Recognition of ribosomal protein uS10 by a minibinder

A protein surface made of a β-strand and a neighboring helix poses a mixed chemical problem. The strand offers backbone groups that need precisely placed hydrogen-bonding partners, while the side chains around it intersperse charge with hydrocarbon. Such a site occurs on small ribosomal subunit protein uS10 from unclassified Halobacteriales, here the target of a 65-residue minibinder. All structures and outcomes described below come from prediction, and none has been measured.

The target sequence is: MTSVTKLTLSSGDRGTLDAVVSDIVSVVERKGADLRGPHTDPPTEYRVPRSKTLTGGGGRFSPWSYTVYTREMEIVGHEDAARVAATYEFPPKVHVEVELDRIHTAGSRNR

The starting binder is: DRDLSIRVRIRFDGDEAVFRLEINEGDEVRRFDISLSPSSDKPRAVVVTEAFDIADRLFDRLASA

Folding the sequences together gives this model.
Amino acid sequence: MTSVTKLTLSSGDRGTLDAVVSDIVSVVERKGADLRGPHTDPPTEYRVPRSKTLTGGGGRFSPWSYTVYTREMEIVGHEDAARVAATYEFPPKVHVEVELDRIHTAGSRNR
Amino acid sequence: DRDLSIRVRIRFDGDEAVFRLEINEGDEVRRFDISLSPSSDKPRAVVVTEAFDIADRLFDRLASA
């Protein structure tokens, strides 16, 4: 059986996100787990569409963007460390997705 | 002998934890959504722990069946 736990953390607050990621990395490494990442995904930018034409009301529809930052990490084979990481007390502004894979490769030992 | 994989995805949406189970057995894929509500006496950490336990128990039952 192979156990992989993937954490995907997202926030519009990069500072808070990175602090949380740093804490989790420290906990996982202290337990000696095999940690992949953290990986920095490309930020997702949300922009309010604007016409090229501005009609006299300058600044009324200023370009407005909102950026979501995402970090991914995987904990391989060390369920205890994965449980501790996944039960971290996440601040409200950090979205968390936990994906647990339990993989039984049926089969052939020599086929 | 069969390939078996169980994926559990946990998403927190306000006061609710949504568990999506995906079971792959050979060529068959089955998906289930289970909702658990954190409360004052069942905090988020307990809900996550239960999800790990559910995944492990389900895997053991399906792998041994």
């Amino acid at each position: 059986m192979t156990s992989v736990t993937k954490l995907t953390l997202s926030s519009g607050d990069r500072g808070t996100l990175d602090a949380v990621v740093s804490d989790i990395v420290s906990v996982v490494e202290r337990k000696g787990a095999d940690l992949r990442g953290p990986h920095t995904d490309p930020p997702t930018e949300y922009r309010v569409p604007r016409s090229k034409t501005l009609t006299g009301g300058g600044g009324r529809f200023s370009p407005w963007s909102y950026t979501v930052y995402t970090r991914e990490m995987e904990i391989v084979g060390h369920e205890d460390a994965a449980r501790v990481a996944a039960t971290y007390e996440f601040p409200p502004k950090v979205h968390v997705e936990v994906e647990l894979d339990r993989i039984h490769t049926a089969g052939s030992r020599n086929r | 002998d069969r390939d078996l994989s169980i994926r559990v995805r946990i998403r927190f949406d306000g006061d609710e934890a949504v568990f999506r189970l995906e079971i792959n057995e050979g060529d068959e894929v089955r998906r289930f959504d289970i909702s658990l509500s954190p409360s004052s006496d069942k905090p988020r950490a307990v809900v996550v722990t239960e999800a790990f336990d559910i995944a492990d128990r389900l895997f053991d039952r399906l792998a041994s069946a």

This binder has no reliably predicted position on the target. It serves as the first parent sequence, and any variant that improves on the parent replaces it. Substitutions always refer to the binder.

As a result of D56N, predicted affinity increases. The binder now takes up a defined position, with Asn56 of its helix hydrogen bonded to the target's Glu79 and Arg102. An amide can donate to a carboxylate and accept from a guanidinium group, whereas aspartate would suit the arginine but repel the glutamate, which plausibly accounts for the gain. D56N enters the parent sequence.

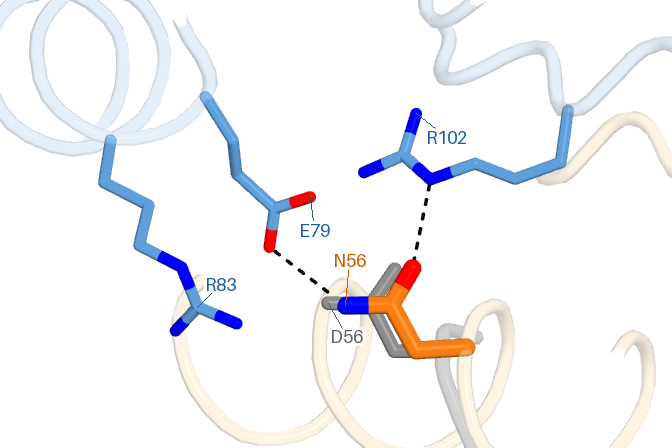
D56N near target Glu79, Arg83 and Arg102, with the old side chain in gray, the new one in orange and target residues in blue. Throughout, dashed lines are the polar contacts of just the one model drawn; some don't hold up in repeat predictions, and the text doesn't count them.

The pair A45L and F52V is flagged for a large predicted loss of affinity, and the complex is no longer well defined. In the parent helix, Ala45 rests against the target's Thr87, and Phe52 lies among target Glu79, Ala82, Arg83, Ala86 and Leu100. Valine may underfill that hollow, or leucine may crowd Thr87; the variant cannot separate these effects. Neither substitution is kept.

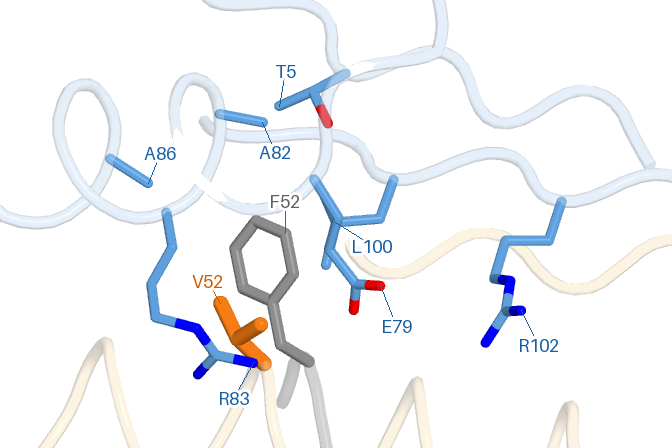
F52V among target Glu79, Ala82, Arg83, Ala86 and Leu100.

According to the model, A55Q probably enhances recognition of the target. Ala55, in the binder's helix, only grazes target Arg102. The longer glutamine lies against both Leu100 and Arg102 and hydrogen bonds to the Leu100 backbone, so added reach appears useful in this parent. The substitution is retained.

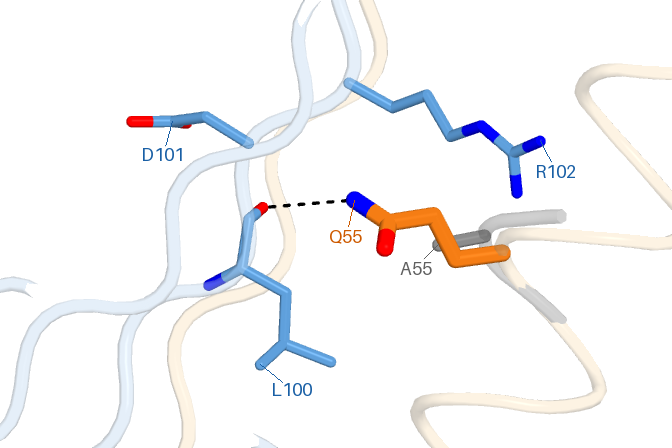
A55Q beside target Leu100, Asp101 and Arg102.

Here I6L and T49A are examined together, and modelled binding is diminished. Residue 6, in the binder's first strand, keeps its backbone hydrogen bond with target Arg102, while residue 49 of the helix remains at the fringe of Arg83 and Thr87. These unchanged contacts do not explain the loss, and the parent stands.

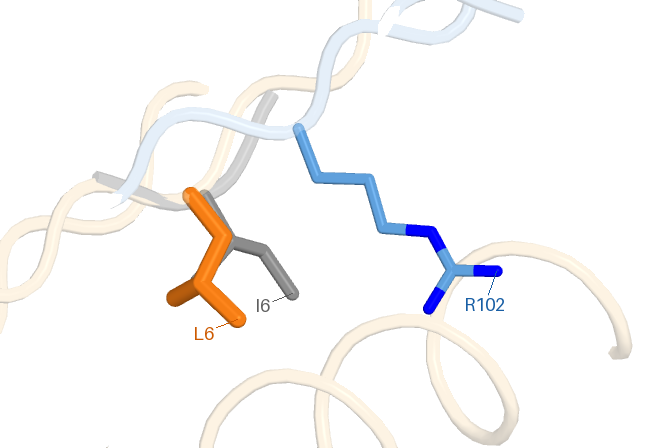
I6L beside target Arg102.

With D1T and F59H, predicted affinity falls sharply and the binder's placement becomes uncertain. In the parent, the terminal Asp1 hydrogen bonds to target His104 and touches Ala106, while Phe59 of the helix nestles against Met1, Arg102 and His104. Histidine offers a smaller, more polar ring and threonine gives up a charge, so either could be responsible. Both are discarded.

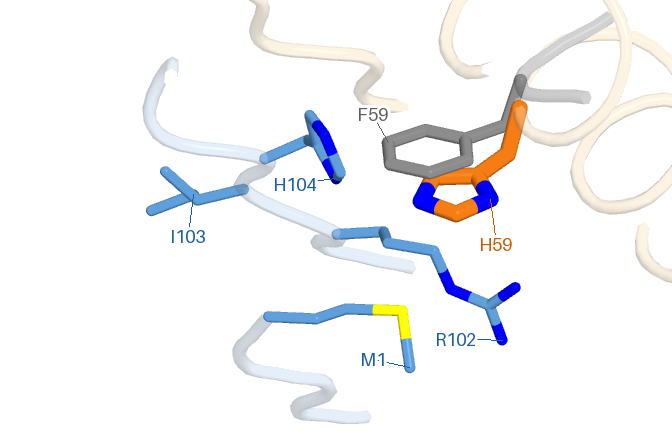
F59H near target Met1, Arg102, Ile103 and His104.

The combination of R2L, L4I, F12W and N56L signals a possible loss of computed affinity. Residue 2 still only brushes target His104 and Ala106, and residue 4 preserves its backbone bond to His104. Trp12 makes nonpolar contact with target Val96 and Val98 but lacks the backbone bond that Phe12 makes with Val96, and Leu56 cannot reproduce the asparagine's bonds to Glu79 and Arg102. The missing hydrogen bonds are a reasonable, though unproven, explanation. The parent is unchanged.

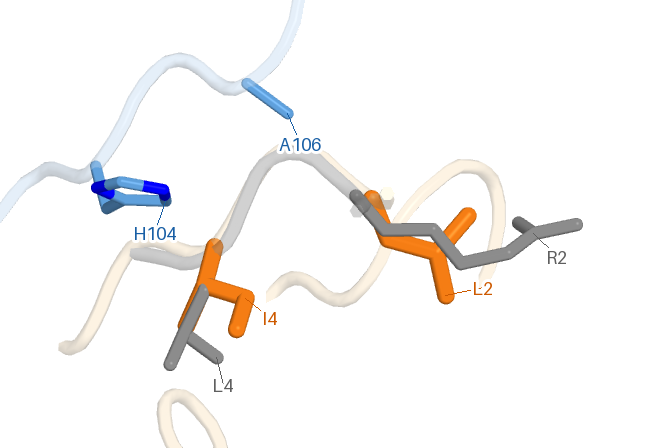
L4I and R2L beside target His104 and Ala106.

In the model, F59L alone probably impairs recognition severely, leaving no dependable complex. Leucine is hydrophobic, but it lacks the flat face that phenylalanine presents to the target's Met1, Arg102 and His104. An aromatic ring can lie against methionine sulfur, guanidinium and imidazole groups alike, which suggests that this patch requires more than nonpolar bulk. Phe59 stays.

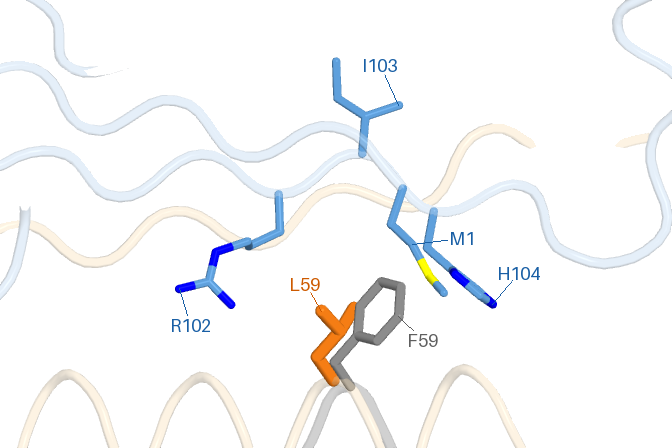
F59L near target Met1, Arg102, Ile103 and His104.

When F59S is examined, predicted binding is greatly diminished, again without a settled placement. Serine removes nearly all the surface that meets target Met1, Arg102 and His104, and its hydroxyl apparently offers no compensation. Taken with the leucine and histidine variants, this points to a need for a large, nonpolar ring. Serine is not adopted.

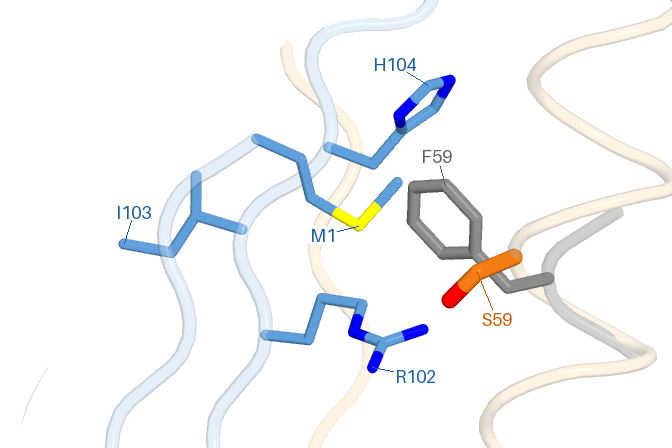
F59S near target Met1, Arg102, Ile103 and His104.

Following S5E and A63L, computed affinity increases. In the binder's strand, Glu5 keeps the serine's contact with target Ile103 and extends to Asp101, although this brings like charges together. Near the end of the helix, Leu63 reaches target His104, with which alanine has no persistent contact. The added contact surface may outweigh the repulsion, but neither change can be credited alone. Both pass into the parent sequence.

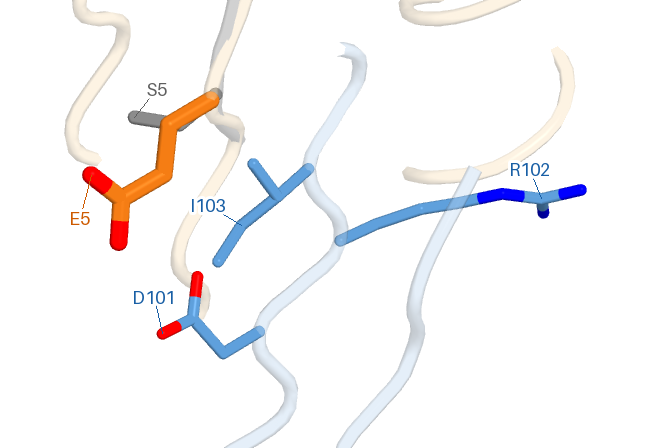
S5E beside target Asp101, Arg102 and Ile103.

I6V with V8I is flagged as a possible gain in predicted affinity. These strand residues maintain their backbone bonds to target Arg102 and Leu100, respectively, and Ile8 actually loses the valine's additional contact with Leu100. All of these side chains are β-branched and suit a strand, and the contacts give no clear reason for the improvement. The pair is carried forward.

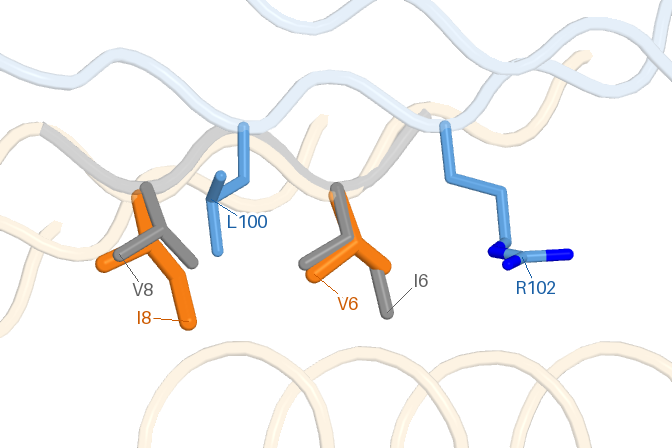
V8I and I6V beside target Leu100 and Arg102.

By the model's account, D33R probably leaves recognition intact. Position 33 lies in the binder's third strand, where neither side chain engages the target consistently, so even a charge reversal seems to matter little. The parent keeps Asp33.

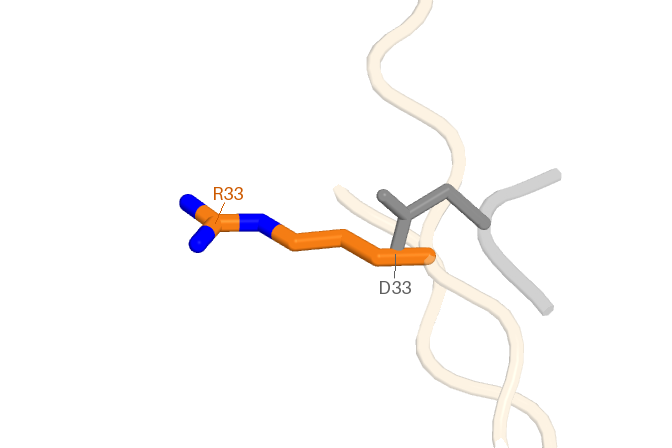
D33R, with no target residue close enough to be drawn.

Here S39R and D41A are examined, and modelled binding is essentially unaffected. Residue 39 is in a binder loop and residue 41 is at the start of the helix. Neither has a lasting partner on the target before or after, so the added positive charge presumably finds little to act on. Neither is retained.

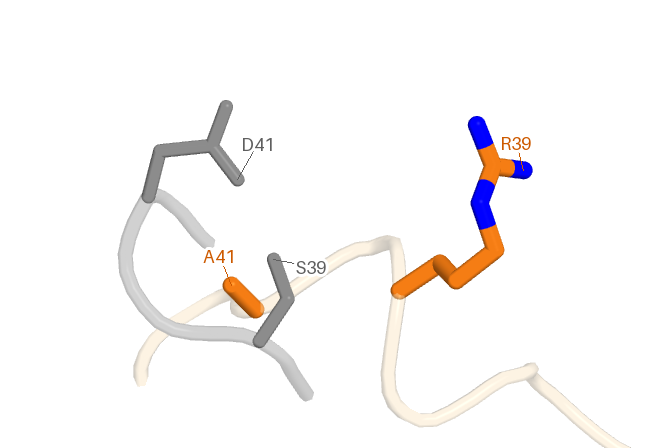
S39R and D41A, with the old binder laid onto the new pose and no target residue close enough to be drawn.

As a result of R2K, I8V, I10L and L63Y, predicted affinity decreases. Lys2 remains peripheral, and residues 8 and 10 keep their backbone bonds to target Leu100 and Val98, with Val8 recovering its extra contact with Leu100. Tyr63 touches target Met1 and Arg109 as well as His104, and the binder's Asp60 gains a salt bridge with Arg102. The loss is not explained by these contacts, and it cautions against judging an interface by its extent. The variant is set aside.

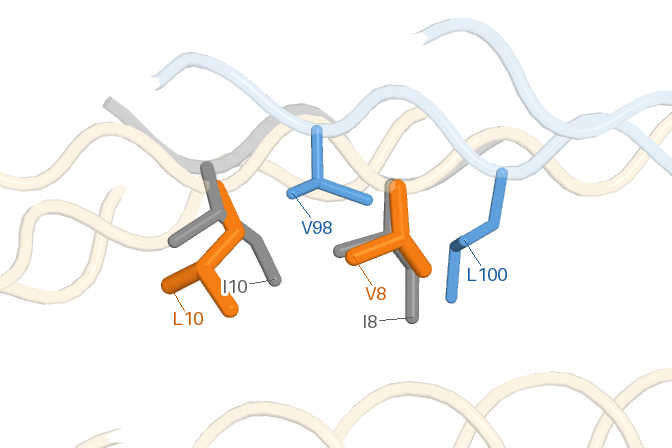
I8V and I10L beside target Val98 and Leu100.

L4Q with F59L raises a flag for a steep loss of computed affinity, and no credible binding arrangement remains. In the parent, the backbone of Leu4 pairs with target His104, and Phe59 contacts Met1, Arg102, Ile103 and His104. Because F59L alone has the same effect in an earlier parent, it may well suffice here, and little can be inferred about Gln4. Both are dropped.

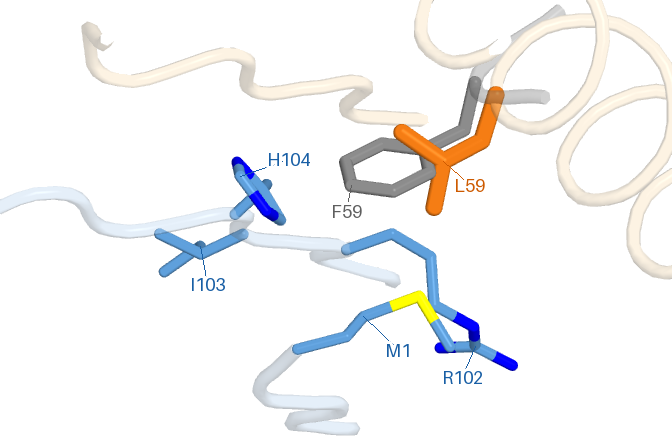
F59L against target Met1, Arg102, Ile103 and His104.

The model indicates that D1S, D27G, T49L and Q55A together probably enhance recognition. Leu49 settles against target Arg83 and Thr87, which threonine only skims, and the binder's Ile10 gains contact with Val98. Ser1 gives up the aspartate's hydrogen bonds to target His104 and the Gly107 backbone. Ala55 still touches Leu100 but loses the glutamine's hydrogen bond and its contact with Arg102, while loop residue 27 stays out of the interface. Better nonpolar contact at position 49 is a plausible source of the gain, though it is not isolated, and the lost hydrogen bonds are evidently dispensable in this setting. All four substitutions join the parent.

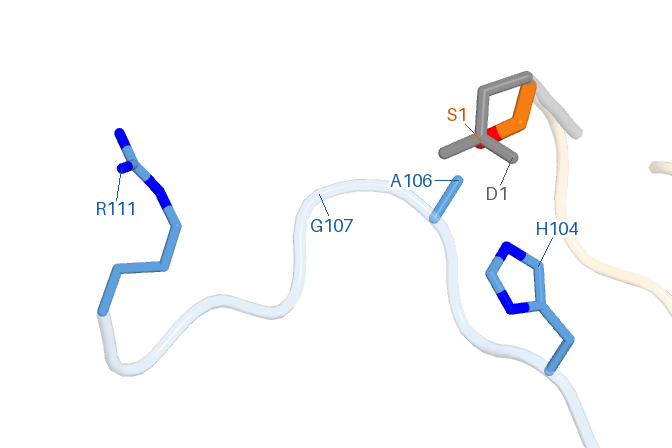
D1S near target His104, Ala106, Gly107 and Arg111.

When R44L, F52M, A55R and N56H are examined together, predicted binding is much diminished and the complex cannot be placed with assurance. In the parent helix, Arg44 is only marginally in contact with target Val96, but Phe52 fills the hollow between the target's helix and strand, Ala55 meets Leu100, and Asn56 links Glu79 with Arg102. Loss of the ring, a bulky cation near Arg102 and altered hydrogen-bond geometry could each contribute. None of the changes is kept.

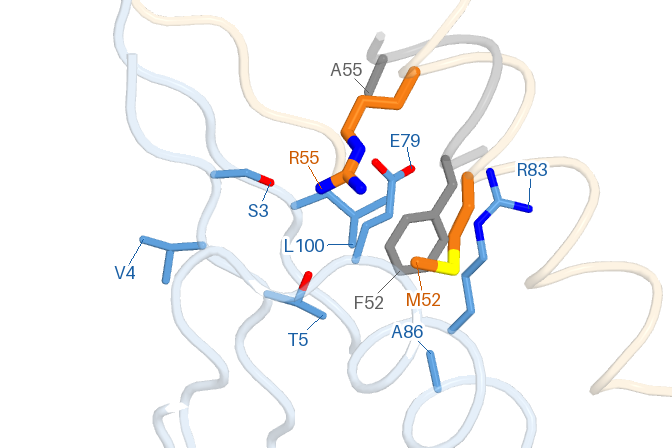
F52M and A55R near target Thr5, Glu79, Arg83, Ala86 and Leu100.

With P43E and E50S, modelled affinity increases. Neither helix position holds a contact with the target before or after. Elsewhere, the binder's Asp41 approaches the like-charged target Glu89, and the binder's Ile10 and Ala55 cease to lie against Val98 and Leu100, respectively. None of this explains a gain, although an indirect effect on the helix is conceivable. Both substitutions are carried forward.

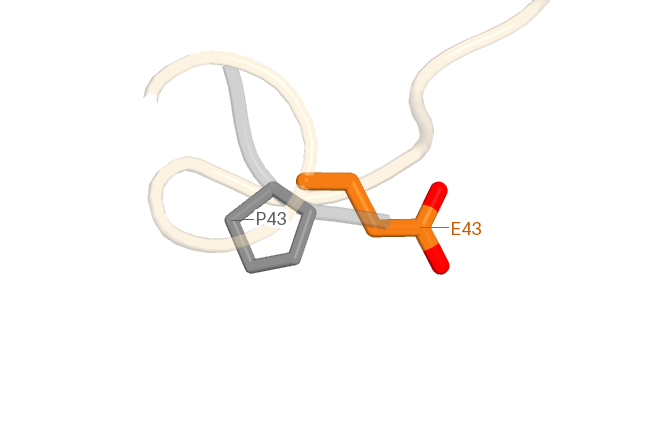
P43E, with no target residue close enough to be drawn.

The set E5D, I10T, F12M and F52M is flagged for a large predicted loss of affinity, with the binder's position left unresolved. In the parent, Glu5 lies against target Asp101 and Ile103, Ile10 and Phe12 pair through their backbones with Val98 and Val96, and Phe52 occupies its hollow beside Ala82, Ala86 and Leu100. The substitutions may weaken the strand and the helix contact at once. Every variant lacking Phe52 fares this poorly, although each carries other changes too. The parent is retained.

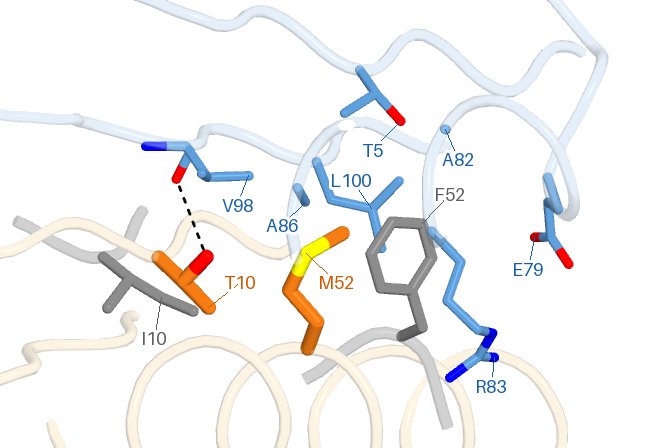
F52M and I10T near target Glu79, Ala82, Arg83, Ala86, Val98 and Leu100.

The best design overall is therefore the variant that introduces P43E and E50S. It also carries D1S, S5E, I6V, V8I, D27G, T49L, D56N and A63L. It is predicted to bind far better than the starting sequence, through an interface modelled with confidence.

Its sequence is: SRDLEVRIRIRFDGDEAVFRLEINEGGEVRRFDISLSPSSDKERAVVVLSAFDIANRLFDRLLSA

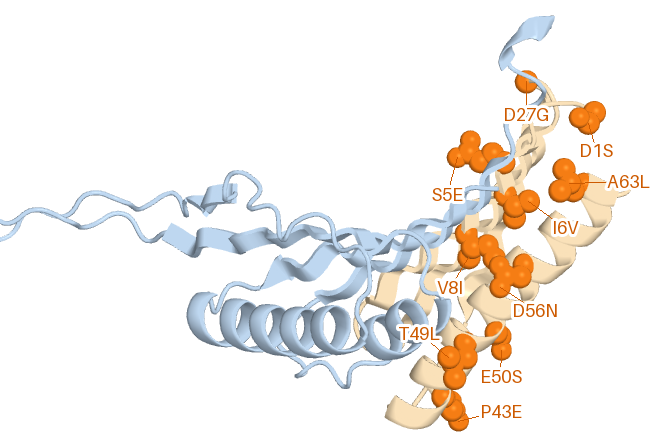
The whole final complex, with the target in pale blue, the binder in pale orange and side chains that differ from the start as orange spheres.

For this target, the predictions favor a binder that extends the β-sheet and lays a helix alongside. Binder residues 4, 6, 8, 10 and 12 pair through their backbones with target His104, Arg102, Leu100, Val98 and Val96, and the best design has nonpolar side chains at all of them, β-branched at 6, 8 and 10. Between them, Arg7 and Arg9 form salt bridges with the target's acidic row of Glu97, Glu99 and Asp101, though neither arginine is tested by substitution.

On the helix, the predictions favor phenylalanine at 59, against target Met1, Arg102, Ile103 and His104, and an amide at 56, between Glu79 and Arg102. These preferences rest on single substitutions, while the case for phenylalanine at 52 and leucine at 49 and 63 rests on combined ones. The binder's Ala45 and Val48 add small nonpolar contacts around target Thr87, and its Asp53 pairs with Arg83. Positions 33, 39 and 41 appear tolerant. The changes to avoid are a smaller or more polar side chain at 59, an acid at 56 and, less certainly, leucine at 56 or loss of the ring at 52.